# Designing a minibinder for a bacterial SMI1/KNR4 family protein

The target is a bacterial SMI1/KNR4 family protein, with this sequence: MIGRMARANLILEESDYVEWYSELGPLFAGIPRLREYYYLLSDLELNRYPDTLRKGEDPILISGEELSTTLEQIEVQFIWGVLSAFERIPTSLPVEAPYAEGNTAFWEGQPTPQAQGASFEIVCWDSSLTLFIGVDQWLASWLRKLYPDIRDLRNGG

The starting binder is: MTEVEKAYKEDNEALPFIEEMADEVADKFIASGSSSKEDVEALMAEVWEKYKDELQAKYPNANMKTAQRKFNRASLRNYRFIMAAR

Folding the sequences together gives this model.
Amino acid sequence: MIGRMARANLILEESDYVEWYSELGPLFAGIPRLREYYYLLSDLELNRYPDTLRKGEDPILISGEELSTTLEQIEVQFIWGVLSAFERIPTSLPVEAPYAEGNTAFWEGQPTPQAQGASFEIVCWDSSLTLFIGVDQWLASWLRKLYPDIRDLRNGG
Amino acid sequence: MTEVEKAYKEDNEALPFIEEMADEVADKFIASGSSSKEDVEALMAEVWEKYKDELQAKYPNANMKTAQRKFNRASLRNYRFIMAAR
């Protein structure tokens, strides 16, 4: 598995290729393999809460297929939130689901996914930027193709 | 229901109580006439200390660090709304 060799931490900020940082629809449409993961969604603040992403039900476990379908059908803006991606559906929820706002651990050192067992995480930060934590080389190359100005997250890495 | 699921359920059930606490911070800040972020942060500390034990007693399985983080978020969002309206 290529992801075993190196993991990257990437940031989309001040990008010419992003219209709305809070909209993940273009991301999921642009990288279809994202539908193959299962997502733990935690610490969500959305502009609206469809039935698949109800307010006050964090953390939410949702398949990538269902999440992608929701994003195609309903304009949802992620003001804050963490999407922790799993290759297999987790059998139990993590003891402490990640949070976004105020979580300096995503910005310090060499961050790694915070939900135990997660392959990578997507962090929606204040409608202003998107972090990709612990992505493998395959996903990183797709992200650089979709967003040519995506940068490495600068943590001394 | 697992212990983890029970904890998350209580975290969510506590949200209305937390929002009322944040509303009290906002009310006190408005009444003070202050424009200082330091003043709202002092009120946040005061209100948290006033209610934290009651909150824990009502929701014994809730994660109190999560609760405080949610309270701080709500309080500071209310503050930013108040300042934008002035």

None of these binders has been made or tested, so every structure and outcome is a computed prediction.

## 1. What do V4T and T66R do?

The binder's V4, in helix 1, rests against target V95, while T66 in helix 3 has no steady partner. With both substitutions the modelled interface improves, and this design becomes the parent. T4 now packs against target L93, and R66 forms a salt bridge with target E96. Threonine keeps valine's compact, branched shape and arginine can reach an acid, so either may contribute.

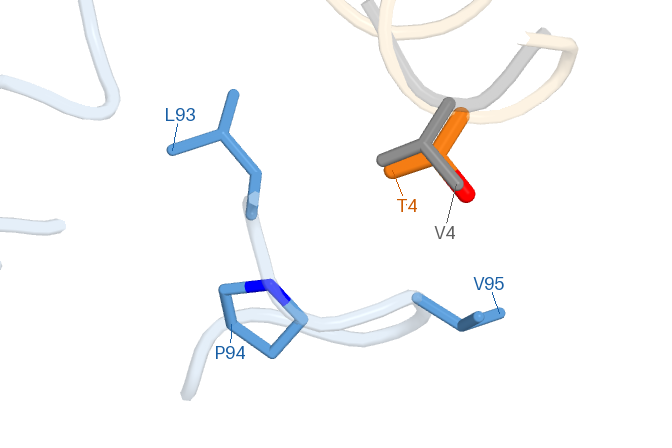
V4T beside target L93, P94 and V95, with the old side chain gray, the new one orange and target residues blue. Each close-up shows one of several predicted models, with close polar atoms joined by dashes; only those that persist from model to model count as bonds in the text.

## 2. How do N12L, R66K and Q68K fare?

In helix 1, N12 packs on target G56 and hydrogen-bonds to the backbone of G56 and D58. R66 pairs with target E96, and Q68 in helix 3 has no lasting contact. The variant is predicted to bind far worse, with no reliable pose. Leucine cannot make asparagine's side-chain hydrogen bonds, a plausible cause, though the lysines may matter too.

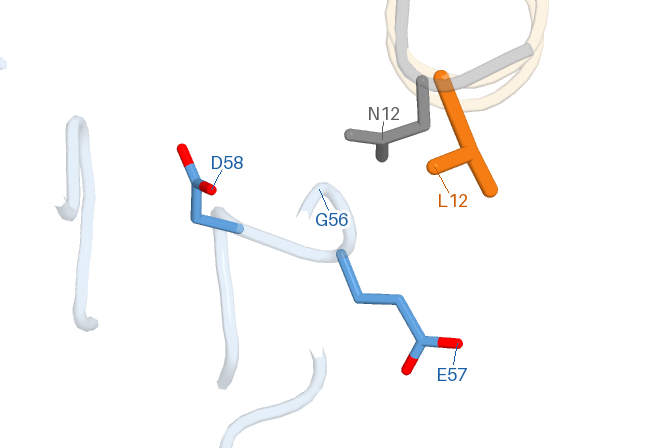
N12L near target G56, E57 and D58.

## 3. What follows from L15M, E19S and K70M?

L15 and E19 in helix 1 graze target G56 and K55, respectively, and K70 in helix 3 forms a salt bridge with target D43. Predicted binding hardly changes, and the parent stays. M15 and S19 make no steady contact, and M70 only brushes D43. Binder R66 loses target E96 and R73 leaves W80, but R73 and R77 gain polar contacts with E101. These may compensate, so the K70 bridge seems dispensable here.

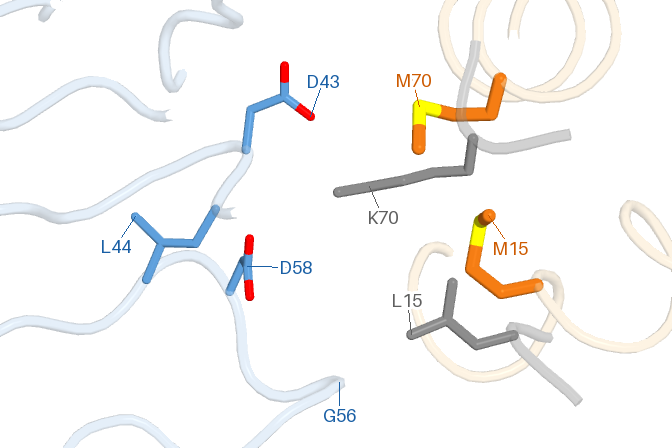
K70M and L15M with target D43, L44, G56 and D58.

## 4. What happens with N12E and Y51H?

N12 hydrogen-bonds to the target's backbone at G56 and D58, whereas Y51 in helix 2 has no steady contact. The modelled interface deteriorates sharply. E12 still lies against G56, but loses the hydrogen bonds and brings negative charge near target E57. Binder K70 also loses target D43, and R77 nears the like-charged K55. H51 makes no steady contact, so suspicion falls on E12, which, like leucine, cannot replace asparagine as a hydrogen-bond donor.

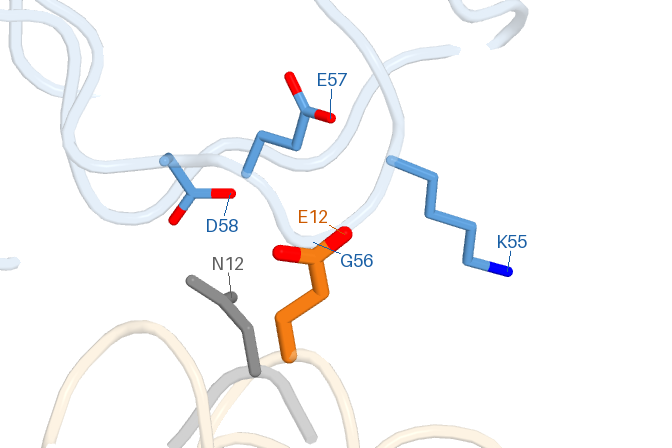
N12E beside target K55, G56, E57 and D58.

## 5. What about T4D, L15D and N63L?

T4 packs against target L93, while L15 and the loop residue N63 lightly touch target G56 and E96, respectively. These substitutions are expected to hurt badly, and no dependable pose emerges. The aspartates may be poorly suited to nonpolar contacts on an already acidic surface, but their effects cannot be separated from that of N63L.

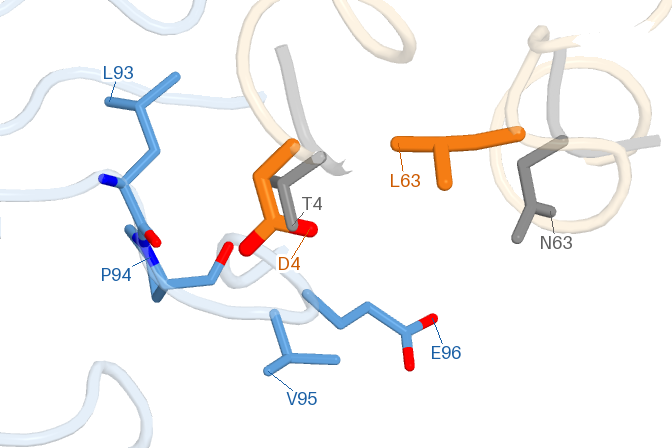
T4D and N63L with target L93, P94, V95 and E96.

## 6. Where do R69K and R73D lead?

Both sit in helix 3, where R69 lies against target Y99. R73 forms salt bridges with target D43, E45 and E101, hydrogen-bonds to the D43 backbone, and packs on W80 and E101. Predicted binding is much worse, and the binder cannot be placed with confidence. R73D is the likelier cause, since it would put a short, negative side chain among acids.

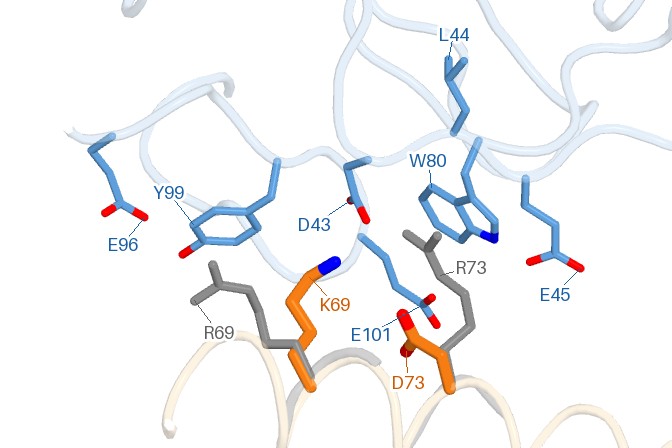
R73D and R69K, laid onto the parent's pose, with target D43, E45, W80, Y99 and E101.

## 7. What is the effect of T4M, R73Y and R77N?

T4 contacts target L93, R73 sits in the target's acidic cluster beside W80, and R77, a turn further along helix 3, skims target E45. The modelled interface deteriorates severely, leaving the pose uncertain. Tyrosine could in principle pack against tryptophan but cannot form salt bridges. Removing both positive charges may be the trouble, although T4M could share the blame.

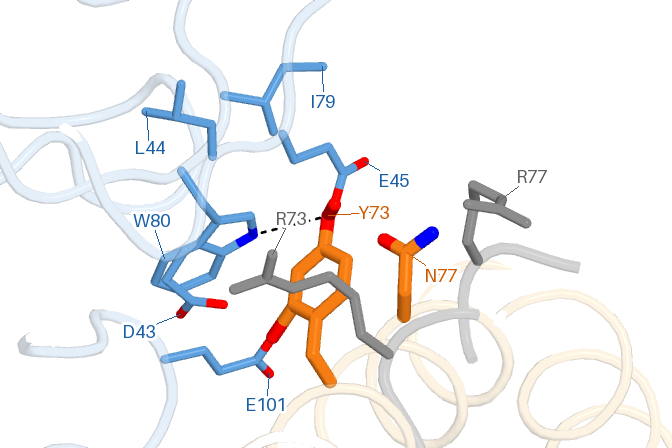
R73Y and R77N near target D43, E45, W80 and E101.

## 8. How do T4M and N63H compare with the parent?

T4 rests on target L93, and N63 just reaches target E96. This pair is predicted to bind much worse. M4 packs on both L93 and V95, H63 still grazes E96, and binder K70 gains a bridge to target D58. However, binder Y8 loses its hydrogen bond to the target's V95 backbone. The longer methionine may disturb Y8, a turn away, but the contacts do not clearly explain so large a drop.

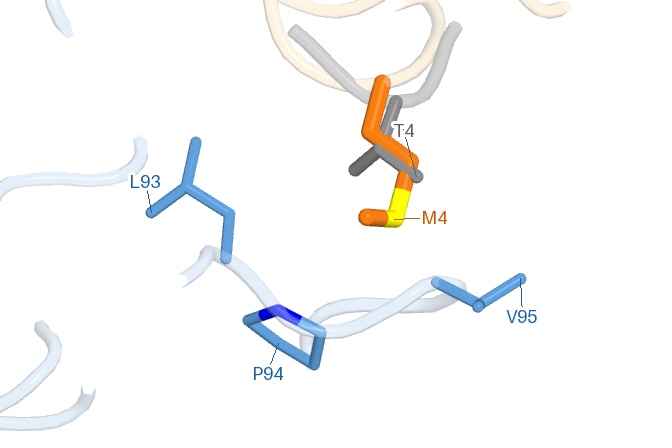
T4M beside target L93, P94 and V95.

## 9. What comes of R69L and K70E?

R69 leans on target Y99, and K70 pairs with target D43. Together the substitutions are expected to hurt greatly, and they yield no trustworthy pose. Neutral methionine was tolerated at 70 in trial 3, but glutamate would probably repel D43 and nearby D58. The part played by leucine is unknown.

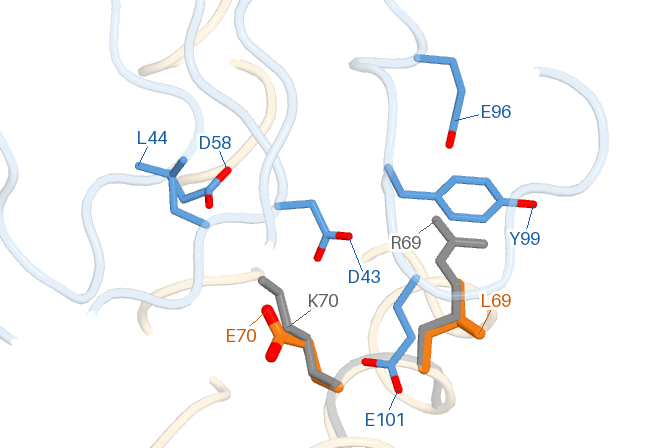
K70E and R69L, laid onto the parent's pose, with target D43, D58 and Y99.

## 10. What changes with D11N, R69V and F81E?

R69 packs on target Y99, while neither D11 in helix 1 nor F81 in helix 3 has a steady partner. The design is predicted to bind better, and it becomes the new parent, retaining T4 and R66. V69 still packs on Y99, and N11 and E81 make no steady contact. Binder L15 now packs on target G56, L76 packs on E101, and K70 adds a bridge to D58, though R66 loses its bridge to E96. The smaller valine may let the helices settle more snugly, but no substitution can be credited alone.

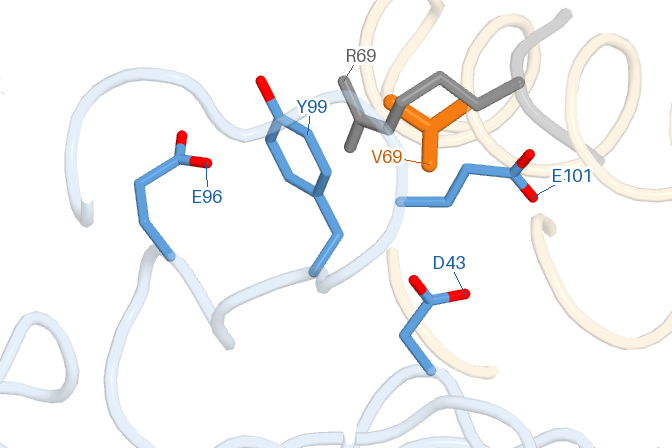
R69V with target D43, E96, Y99 and E101.

## 11. What do N63K and R80K bring?

N63 brushes target E96, and R80 in helix 3 forms a salt bridge with target E101. The modelled interface deteriorates markedly. K63 has no steady partner, and K80 pairs with target D126 instead. Binder L15 and L76 lose their packing on target G56 and E101. Lysine keeps the charge, but perhaps arginine's reach and broad guanidinium group are needed to hold E101.

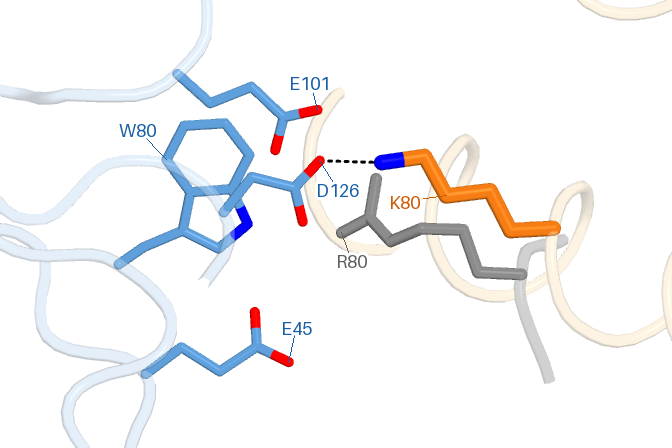
R80K with target E45, W80, E101 and D126.

## 12. How does the binder respond to Y8W, V69E and R80E?

Y8 in helix 1 nestles against target P59, L93 and A97 and hydrogen-bonds to the backbone of P94, V95 and A97. V69 contacts target Y99, and R80 pairs with target E101. Predicted binding is far worse, with no convincing placement. Each substitution is suspect: tryptophan is bulkier and lacks tyrosine's hydroxyl, and both glutamates add negative charge opposite an acidic surface.

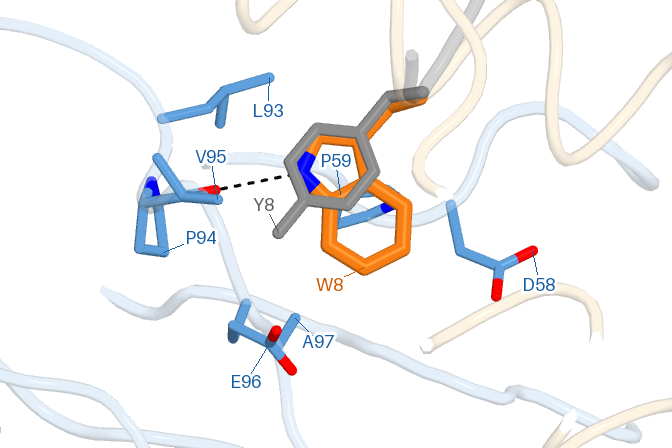
Y8W among target P59, L93, P94, V95 and A97.

## 13. What results from K37L and R80K?

K37 in helix 2 has no lasting contact, while R80 bridges to target E101. The substitutions are expected to hurt considerably. Neither new residue finds a steady partner. Binder R77 picks up target E45 and E101, and R73 gains a backbone hydrogen bond to E101, but R73 loses E45 and W80, and L15 leaves G56. R80K is shared with trial 11, which points to the lysine, although it is never tried alone.

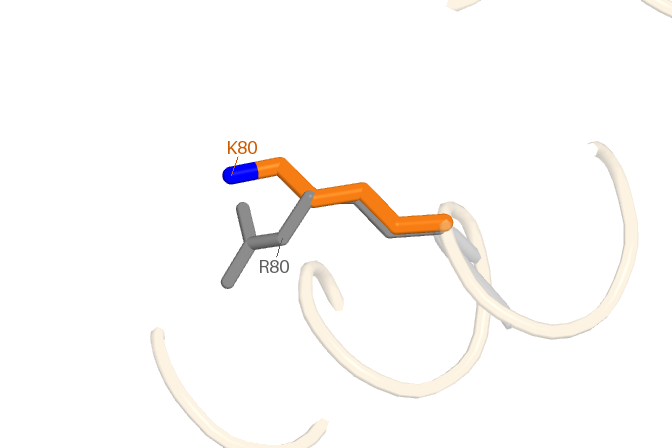
R80K, with the parent laid onto the new pose and no target residue close enough to draw.

## 14. How do T4Y, R66K and R73S play out?

T4 now only skims target L93, P94 and V95, and R66 hydrogen-bonds to the V95 backbone. R73 still engages target D43, E45, W80 and E101. The variant is predicted to bind far worse and has no well-defined pose. Serine has neither the charge nor the length to replace R73. Tyrosine may also crowd position 4, and the effect of R66K is unclear.

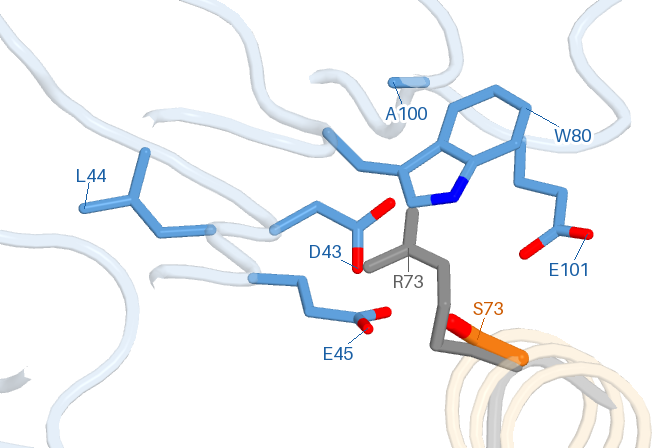
R73S, laid onto the parent's pose, with target D43, E45, W80 and E101.

## 15. What do R73A and R80Y do?

Both arginines pair with target E101, and R73 also reaches target D43, E45 and W80. The modelled interface deteriorates greatly, and the binder shifts. A73 keeps only packing on E101, and Y80 has no steady contact. Binder R77 takes up a bridge to E101, but L15, K70 and L76 lose target G56, D58 and E101, respectively. The arginines probably help fix the position of the whole binder.

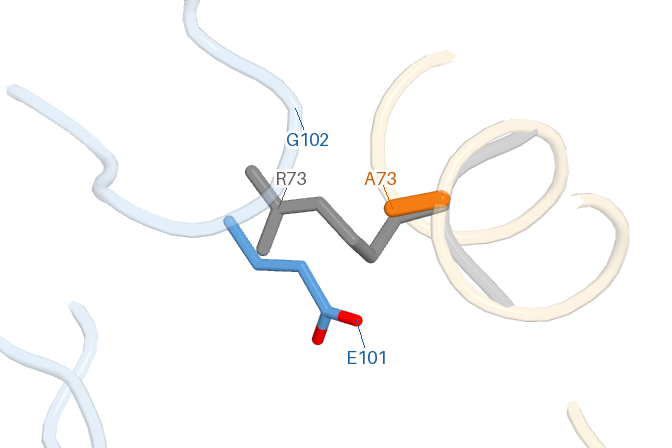
R73A, with the parent laid onto the new pose, near target E101 and G102.

## 16. What happens with E5D and Y8R?

E5 in helix 1 lightly touches target L93, while Y8 packs among target P59, L93 and A97 and bonds to the neighbouring backbone. This pair is expected to hurt severely, and no credible pose is found. Since E5 makes so little contact, Y8R is the likelier cause. As with tryptophan, arginine probably cannot reproduce tyrosine's combination of ring shape and hydroxyl.

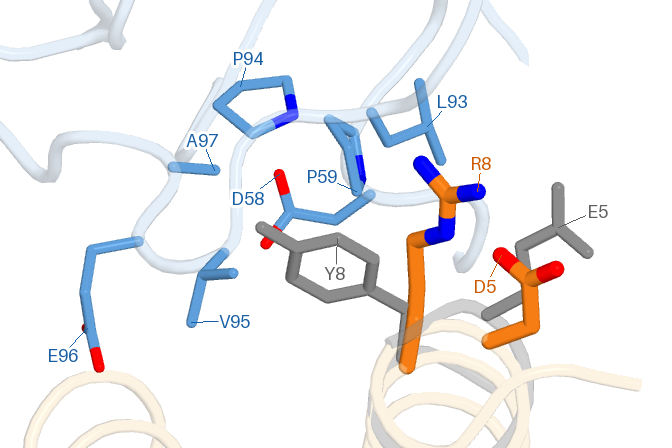
Y8R and E5D, laid onto the parent's pose, with target P59, L93, P94, V95 and A97.

## What this target wants from a binder

The best design comes from trial 10 and carries V4T, D11N, T66R, R69V and F81E. It is predicted to bind far better than the start, with a confidently modelled interface.

Its sequence is: MTETEKAYKENNEALPFIEEMADEVADKFIASGSSSKEDVEALMAEVWEKYKDELQAKYPNANMKRAQVKFNRASLRNYREIMAAR

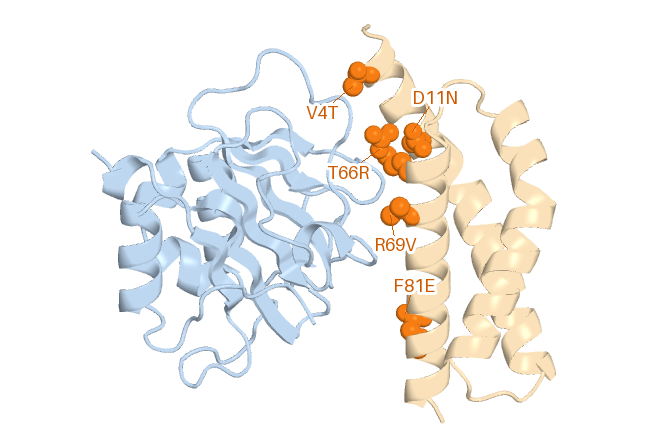
The final complex, with the target pale blue, the binder pale orange and side chains that differ from the start as orange spheres.

On binder helix 1, the predictions favor tyrosine at 8, packed among target P59, L93 and A97 and hydrogen-bonded to the backbone there. They also favor asparagine at 12 for the target's G56 to D58 loop, and a small, branched residue at 4. Binder L15 adds packing on target G56.

On helix 3, they favor arginine at 73, facing target D43, E45, W80 and E101, and at 80, facing E101. Binder V69 and L76 supply packing on target Y99 and E101, and R66 bonds to the V95 backbone. Binder K70 pairs with target D43 and D58, though an earlier parent tolerated methionine there.

Because the substitutions came in groups, the rules for single positions are inferences. The predictions argue against placing acids opposite the target's acidic loops, adding bulk at 4, replacing Y8, N12 or R73, and assuming that lysine can stand in for R80.